# Fitting a minibinder to the AMT1 carrier domain

A binder at this site must cover hydrophobic side chains while accommodating the charged and polar groups beside them, which are costly to take out of water. The target is the carrier domain of AM-toxin synthetase AMT1 from Alternaria alternata, and the binder is a helical protein of 84 residues. Every structure and binding effect here is computed, and none is measured.

Target sequence: APDSVIARQLQGIWAQVLHVDPLAIGMDDSFFALGGDSIAAIRLVREARQTFSIGLTVADIFSFPSLGALAAIAKVIP

Starting binder: DEEIKELLIELIRFIKRQVKKKRKTKQFQFIIKSLISVLPDFFGDDDEEDLKSLTKAAKKFFKGDDGDEELIKVLDKIIKRLKQ

In silico complex, binder last:
Amino acid sequence: APDSVIARQLQGIWAQVLHVDPLAIGMDDSFFALGGDSIAAIRLVREARQTFSIGLTVADIFSFPSLGALAAIAKVIP
Amino acid sequence: DEEIKELLIELIRFIKRQVKKKRKTKQFQFIIKSLISVLPDFFGDDDEEDLKSLTKAAKKFFKGDDGDEELIKVLDKIIKRLKQ
């Protein structure tokens, strides 16, 4: 289960982008193991920015592919 | 759109860094295959040769020790085309 607001917000975006149930996405699950690809990663970055003002790069998705790891490095854009 | 092109260029630059580090994991191979599958959406018919060159360069890189320079050159060419 997500343990922060950012983790919950990212869980929702992952579910939308990957077309899976958000409750099936755990903190240790990899974006790519759940079916994410390069386009899905781009959509994730765009949606995070547009909907929640979360600043992520595409490289961040590949460097920190688990929900928990990605949430830990994500920052809200002022 | 221009935002998607900018994000795609960022991905390609990330891929270049991993190629320079000689990263050959299955995850990285999947990332490159995924890039190859989506690039035609951003190019016209005249770019098919460059996409074939990317596929060949990627196969060489993952099969041996000496394909990294060729792959980087193809990736740089693709970045230039995305900017225009």

Each mutant is made from, and compared with, the incumbent, meaning the best design so far. Swaps are always in the binder.

## Lys5 to Leu

Does Lys5 to Leu help, hurt or make no difference? It helps predicted binding and is kept. Neither side chain at this helix 1 position holds a steady contact with the target, so the contacts do not explain the gain.

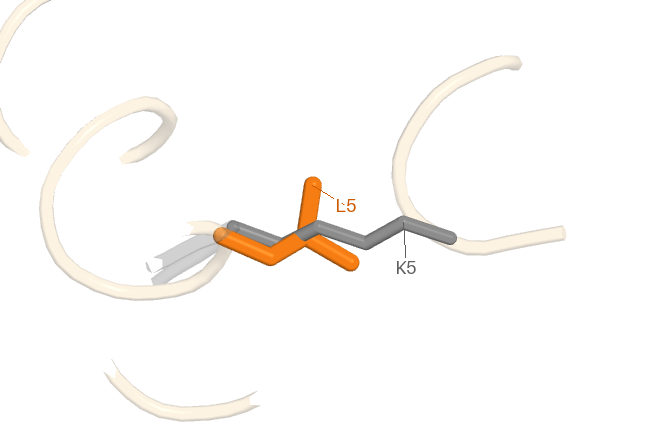
Lys5 to Leu, with the old side chain gray and the new one orange; target residues, blue in close-ups, are too distant to appear. Each close-up shows one of several predicted models, with close polar atoms joined by dashes; the text counts only contacts that most of the models share.

## Ile4 to Asp

Is the Ile4 to Asp mutant predicted to bind more tightly than the incumbent? No, more weakly, so Ile4 stays. This helix 1 residue rests against the target's Ile42 and Arg46, while the mutant cannot be placed reliably. A short, charged side chain is probably poor cover for that surface.

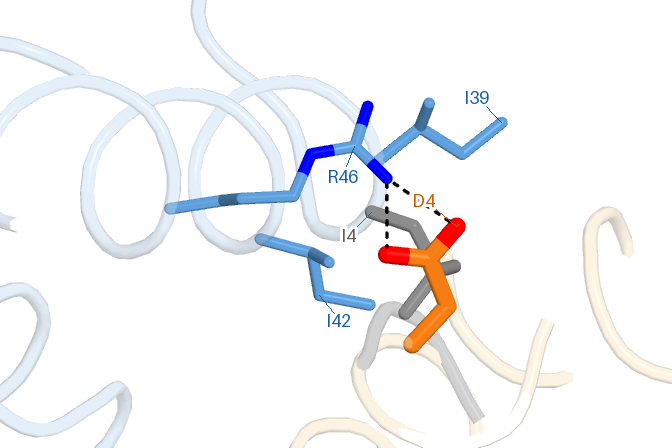
Ile4 to Asp, with target Ile39, Ile42 and Arg46.

## Glu3 to Met

How does Glu3 to Met look for binding? Promising: modelled binding improves, and the swap is carried forward. From helix 1, Glu3 lies against the target's Arg46, forms a salt bridge with its Arg49 and hydrogen-bonds to its Gln50. Methionine gives up the polar bonds and settles against target Arg46 and Gln50. Exposed polar bonds compete with water, so covering the carbon stems of these side chains may be worth more.

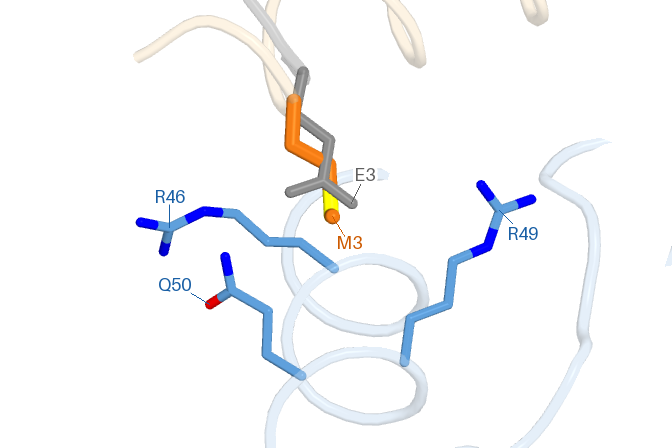
Glu3 to Met, with target Arg46, Arg49 and Gln50.

## Glu10 to Gly

Consider Glu10 to Gly: does it raise, lower or preserve binding? It lowers predicted binding sharply and is dropped. Glu10, in helix 1, pairs with the charge of target Arg49, touches target Thr57 and Val58, and hydrogen-bonds to that valine's backbone. The mutant has no dependable bound model. Glycine cannot supply those side-chain contacts and may also loosen the helix.

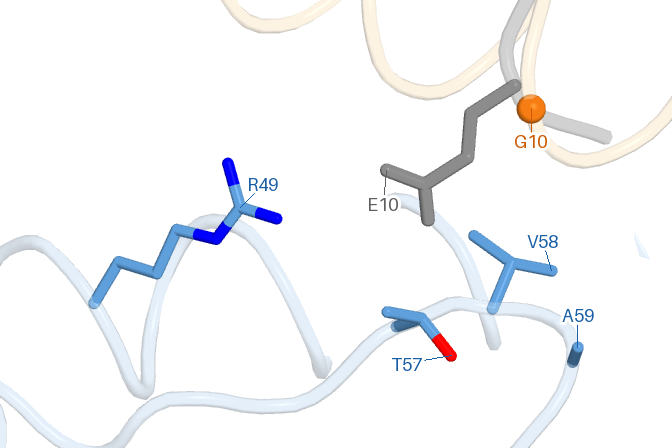
Glu10 to Gly, with target Arg49, Thr57, Val58 and Ala59.

## Glu10 to His

What does Glu10 to His do to affinity? It greatly reduces computed affinity, so Glu10 remains. Where the mutant would sit is uncertain. Histidine can form hydrogen bonds but lacks a negative charge for target Arg49, which suggests that polarity alone is insufficient.

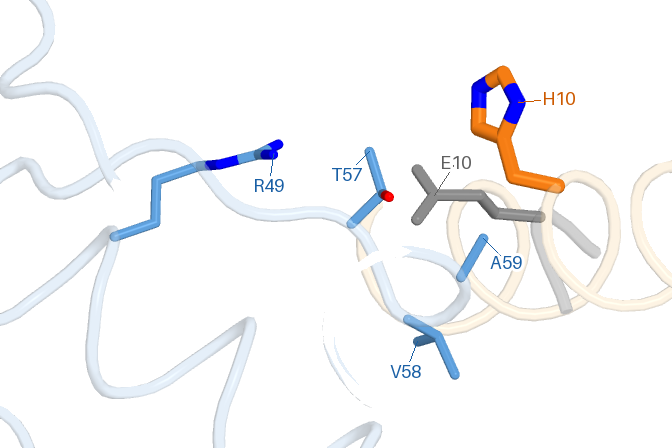
Glu10 to His, with target Arg49, Thr57, Val58 and Ala59.

## Ser34 to Lys

Should we expect Ser34 to Lys to boost binding? No, expect a steep decline; the incumbent stands. Ser34, in helix 2, nestles against target Ser38 and hydrogen-bonds to its backbone and side chain. No trustworthy complex emerges with lysine, which may be too long for such close quarters.

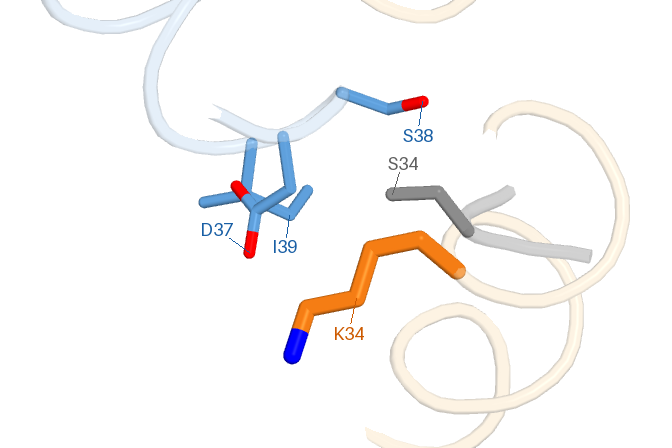
Ser34 to Lys, with target Asp37, Ser38 and Ile39.

## Ser34 to Leu

Is Ser34 to Leu helpful, harmful or neutral? It is very harmful to predicted binding and is discarded. The mutant's position on the target is unresolved. Leucine, like lysine, adds bulk and removes the hydroxyl facing target Ser38, so size or lost hydrogen bonding is a likelier shared cause than charge.

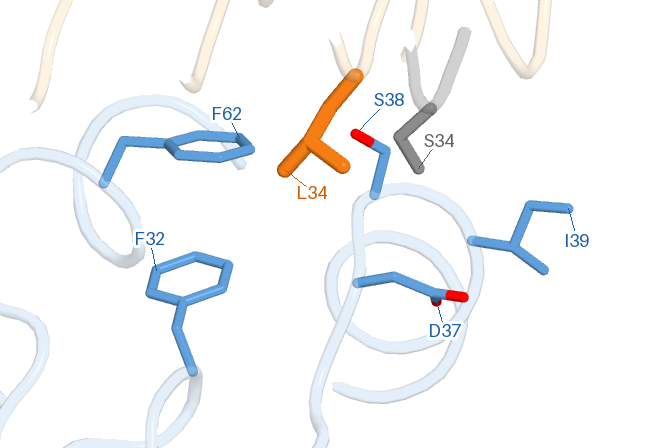
Ser34 to Leu, with target Phe32, Asp37, Ser38, Ile39 and Phe62.

## Leu35 to Met

Does the Leu35 to Met mutant bind more tightly than the incumbent? No, computed binding is essentially unchanged, and the swap is not adopted. Both side chains only graze target Ser38 from helix 2, so exchanging one large nonpolar group for another seems to matter little.

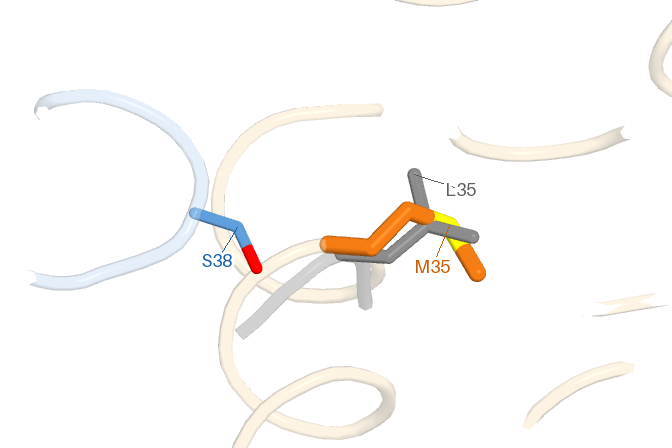
Leu35 to Met, with target Ser38.

## Leu7 to Ile, Arg13 to Glu and Ile31 to Leu

How do Leu7 to Ile, Arg13 to Glu and Ile31 to Leu look together? Encouraging: predicted binding improves, and all three join the incumbent.

In helix 1, Ile7 keeps leucine's contacts with target Ile42, Val45 and Arg46 but loses target Val58, while position 13 has no lasting contact before or after. In helix 2, Leu31 still meets target Phe62 but lacks the hydrogen bond from Ile31's backbone to target Ser38.

Elsewhere, binder Gln27 reaches target Phe62, binder Leu8 leaves target Ile42, and binder Glu10 loses target Thr57 and the bond to the target's Val58 backbone. The helices may be settling into a better fit, but no single swap can take the credit.

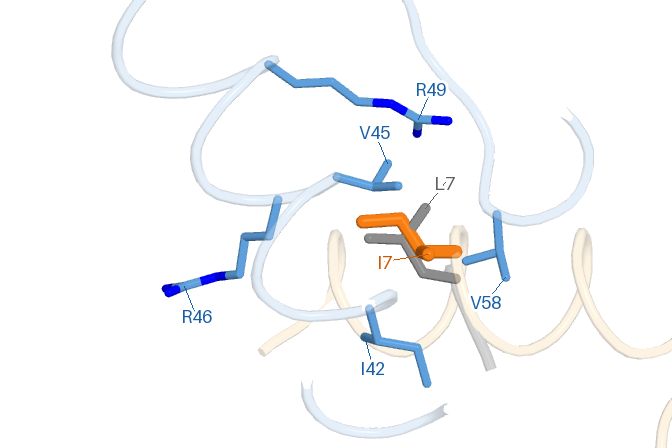
Leu7 to Ile, with target Ile42, Val45, Arg46, Arg49 and Val58.

## Ile4 to Asp, Gln27 to Glu and Phe30 to Ile

Take Ile4 to Asp, Gln27 to Glu and Phe30 to Ile: do they raise, lower or preserve binding? They lower modelled binding severely, and none is kept.

Asp4 forms a salt bridge with target Arg46 but abandons target Ile42. In helix 2, Glu27 only brushes target Phe62, which glutamine rests against, and Ile30 loses phenylalanine's contact with target Asp37. Binder Val38 picks up target Ile42, while binder Asp1 stops leaning on target Arg46. Thinner packing could account for the decline, though the swaps' shares cannot be separated here.

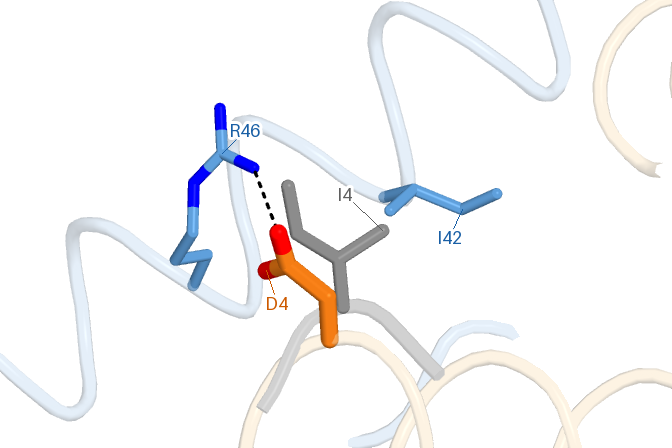
Ile4 to Asp, with target Ile42 and Arg46.

## Glu10 to Trp

What happens to affinity with Glu10 to Trp? Predicted affinity falls a long way, so glutamate stays. The incumbent's Glu10 retains its salt bridge to target Arg49, whereas the mutant finds no convincing placement. Tiny, polar and bulky replacements all fare badly, pointing to the lost charge as the common cause.

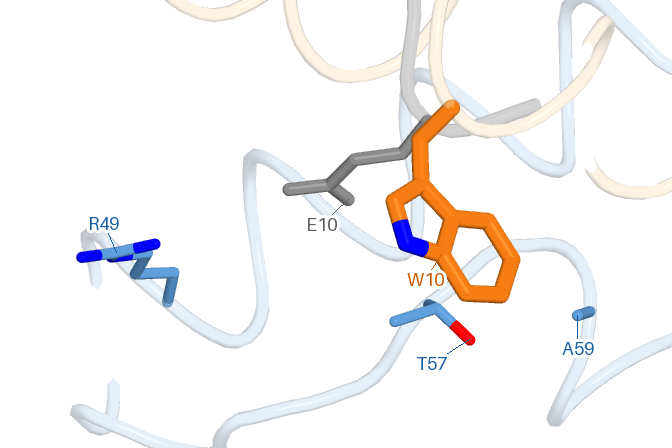
Glu10 to Trp, with target Arg49, Thr57 and Ala59.

## Leu11 to Val

Is Leu11 to Val likely to boost binding? No, a decline is expected, and Leu11 is retained. Both residues touch target Val58 from helix 1, so the contacts alone give no explanation. Valine is shorter and less comfortable in helices, and either property could matter.

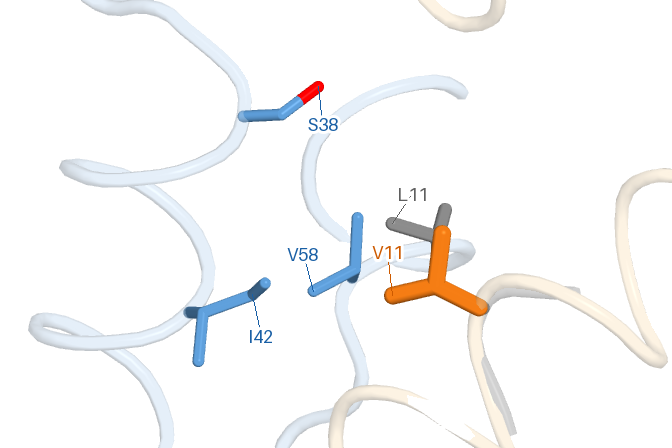
Leu11 to Val, with target Ser38, Ile42 and Val58.

## Leu51 to Ile

How does Leu51 to Ile rate: helpful, harmful or neutral? It is neutral for predicted binding, and the incumbent stands. This fits a helix 3 position where neither residue steadily engages the target.

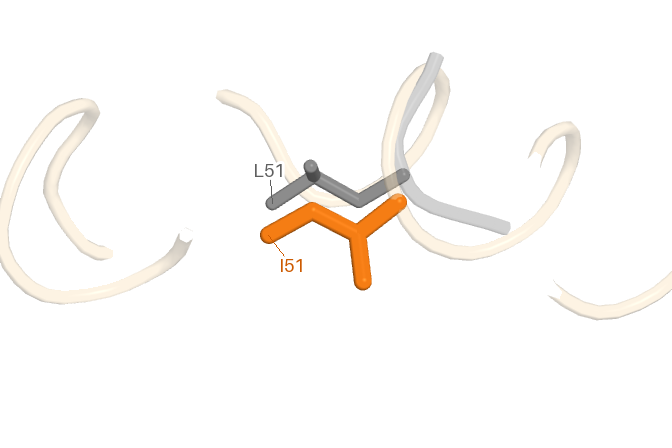
Leu51 to Ile, with no target residue near enough to draw.

## Thr55 to Ser

Does the Thr55 to Ser mutant hold the target more tightly? No, modelled binding is about the same, so Thr55 stays. Neither residue makes a persistent target contact from helix 3. Binder Ser34 regains hydrogen bonds to target Ser38 that the incumbent's model lacks, without evident benefit.

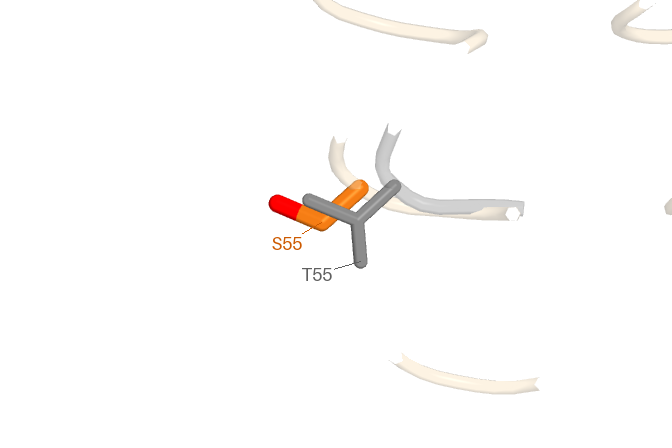
Thr55 to Ser, with no target residue near enough to draw.

## Asp1 to Ile

What is the outlook for Asp1 to Ile? Poor: computed binding deteriorates, and the swap is set aside. Asp1, in the loop at the binder's start, lies against target Arg46 and forms a salt bridge with it. Isoleucine makes no stable contact. Binder Ile7 gains contact with target Arg49, apparently too little to replace the charge pair.

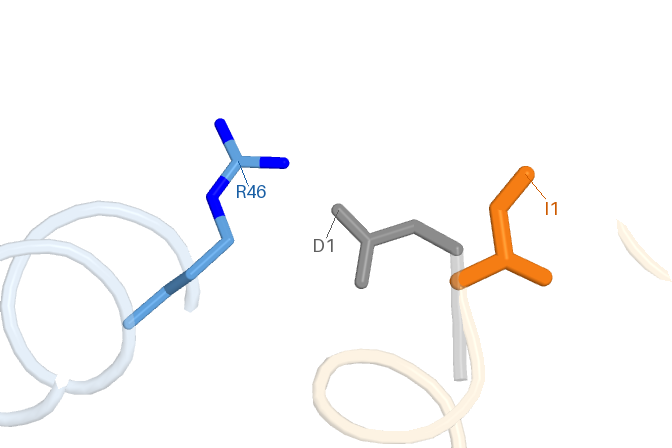
Asp1 to Ile, with target Arg46.

## Ile4 to Asp

Consider Ile4 to Asp alone on the present incumbent: does binding rise, fall or hold? It is predicted to fall, so Ile4 remains. Aspartate trades packing against target Ile42 and Arg46 for a salt bridge with that arginine. Again binder Val38 reaches target Ile42, and binder Asp1 loses its packing against target Arg46. Nonpolar cover appears more valuable here than another charge pair.

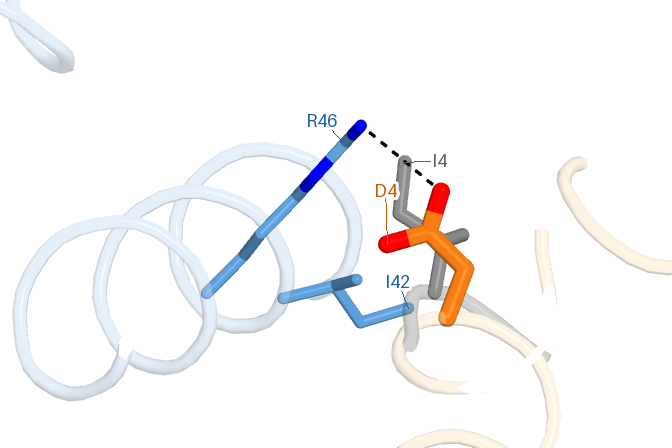
Ile4 to Asp, with target Ile42 and Arg46.

## Leu35 to Thr

What does Leu35 to Thr do to affinity? It raises predicted affinity greatly and is kept. Where leucine only skims target Ser38, threonine hydrogen-bonds to it through both backbone and side chain. Binder Ser34 also recovers its bonds to that serine. Since the same recovery brings no gain with Thr55 to Ser, and methionine at position 35 is neutral, threonine's compact shape and own hydrogen bonds are the likelier explanation.

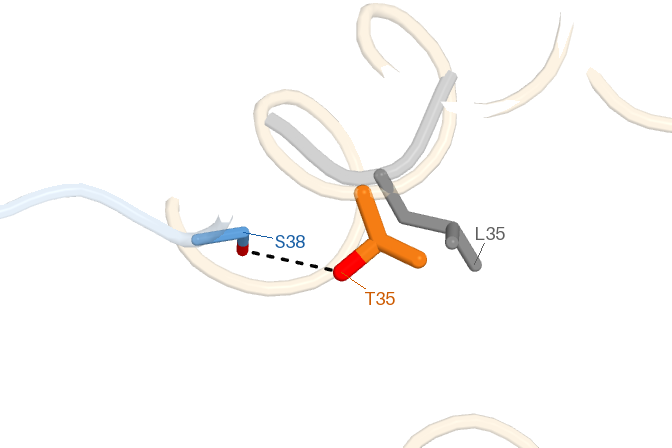
Leu35 to Thr, with target Ser38.

## What this target wants

The best design carries Glu3 to Met, Lys5 to Leu, Leu7 to Ile, Arg13 to Glu, Ile31 to Leu and Leu35 to Thr. Its predicted binding is far better than the starting binder's, and its interface is modelled with confidence.

Final binder: DEMILEILIELIEFIKRQVKKKRKTKQFQFLIKSTISVLPDFFGDDDEEDLKSLTKAAKKFFKGDDGDEELIKVLDKIIKRLKQ

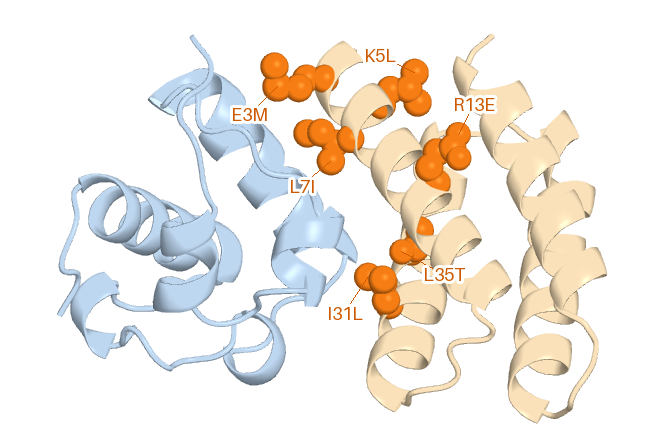
The whole final complex, with the target pale blue, the binder pale orange and side chains that differ from the start as orange spheres.

On binder helix 1, the predictions favor nonpolar side chains: Met3 along the target's Arg46, Arg49 and Gln50, Ile4 and Ile7 over its Ile42, and Leu11 against its Val58. They favor acids at binder positions 1 and 10, paired with target Arg46 and Arg49 respectively.

On helix 2, they favor small hydroxyl-bearing residues, Ser34 and Thr35, bonded to target Ser38. Binder Phe14, Arg23, Gln27, Phe28 and Leu31 surround target Phe62, while binder Phe30 and Val38 meet target Asp37 and Ile39, though none of these positions is tested alone.

The predictions argue against an acid at binder position 4, shortening Leu11 to valine, long side chains at position 34, and removing the negative charge at position 1 or, especially, position 10.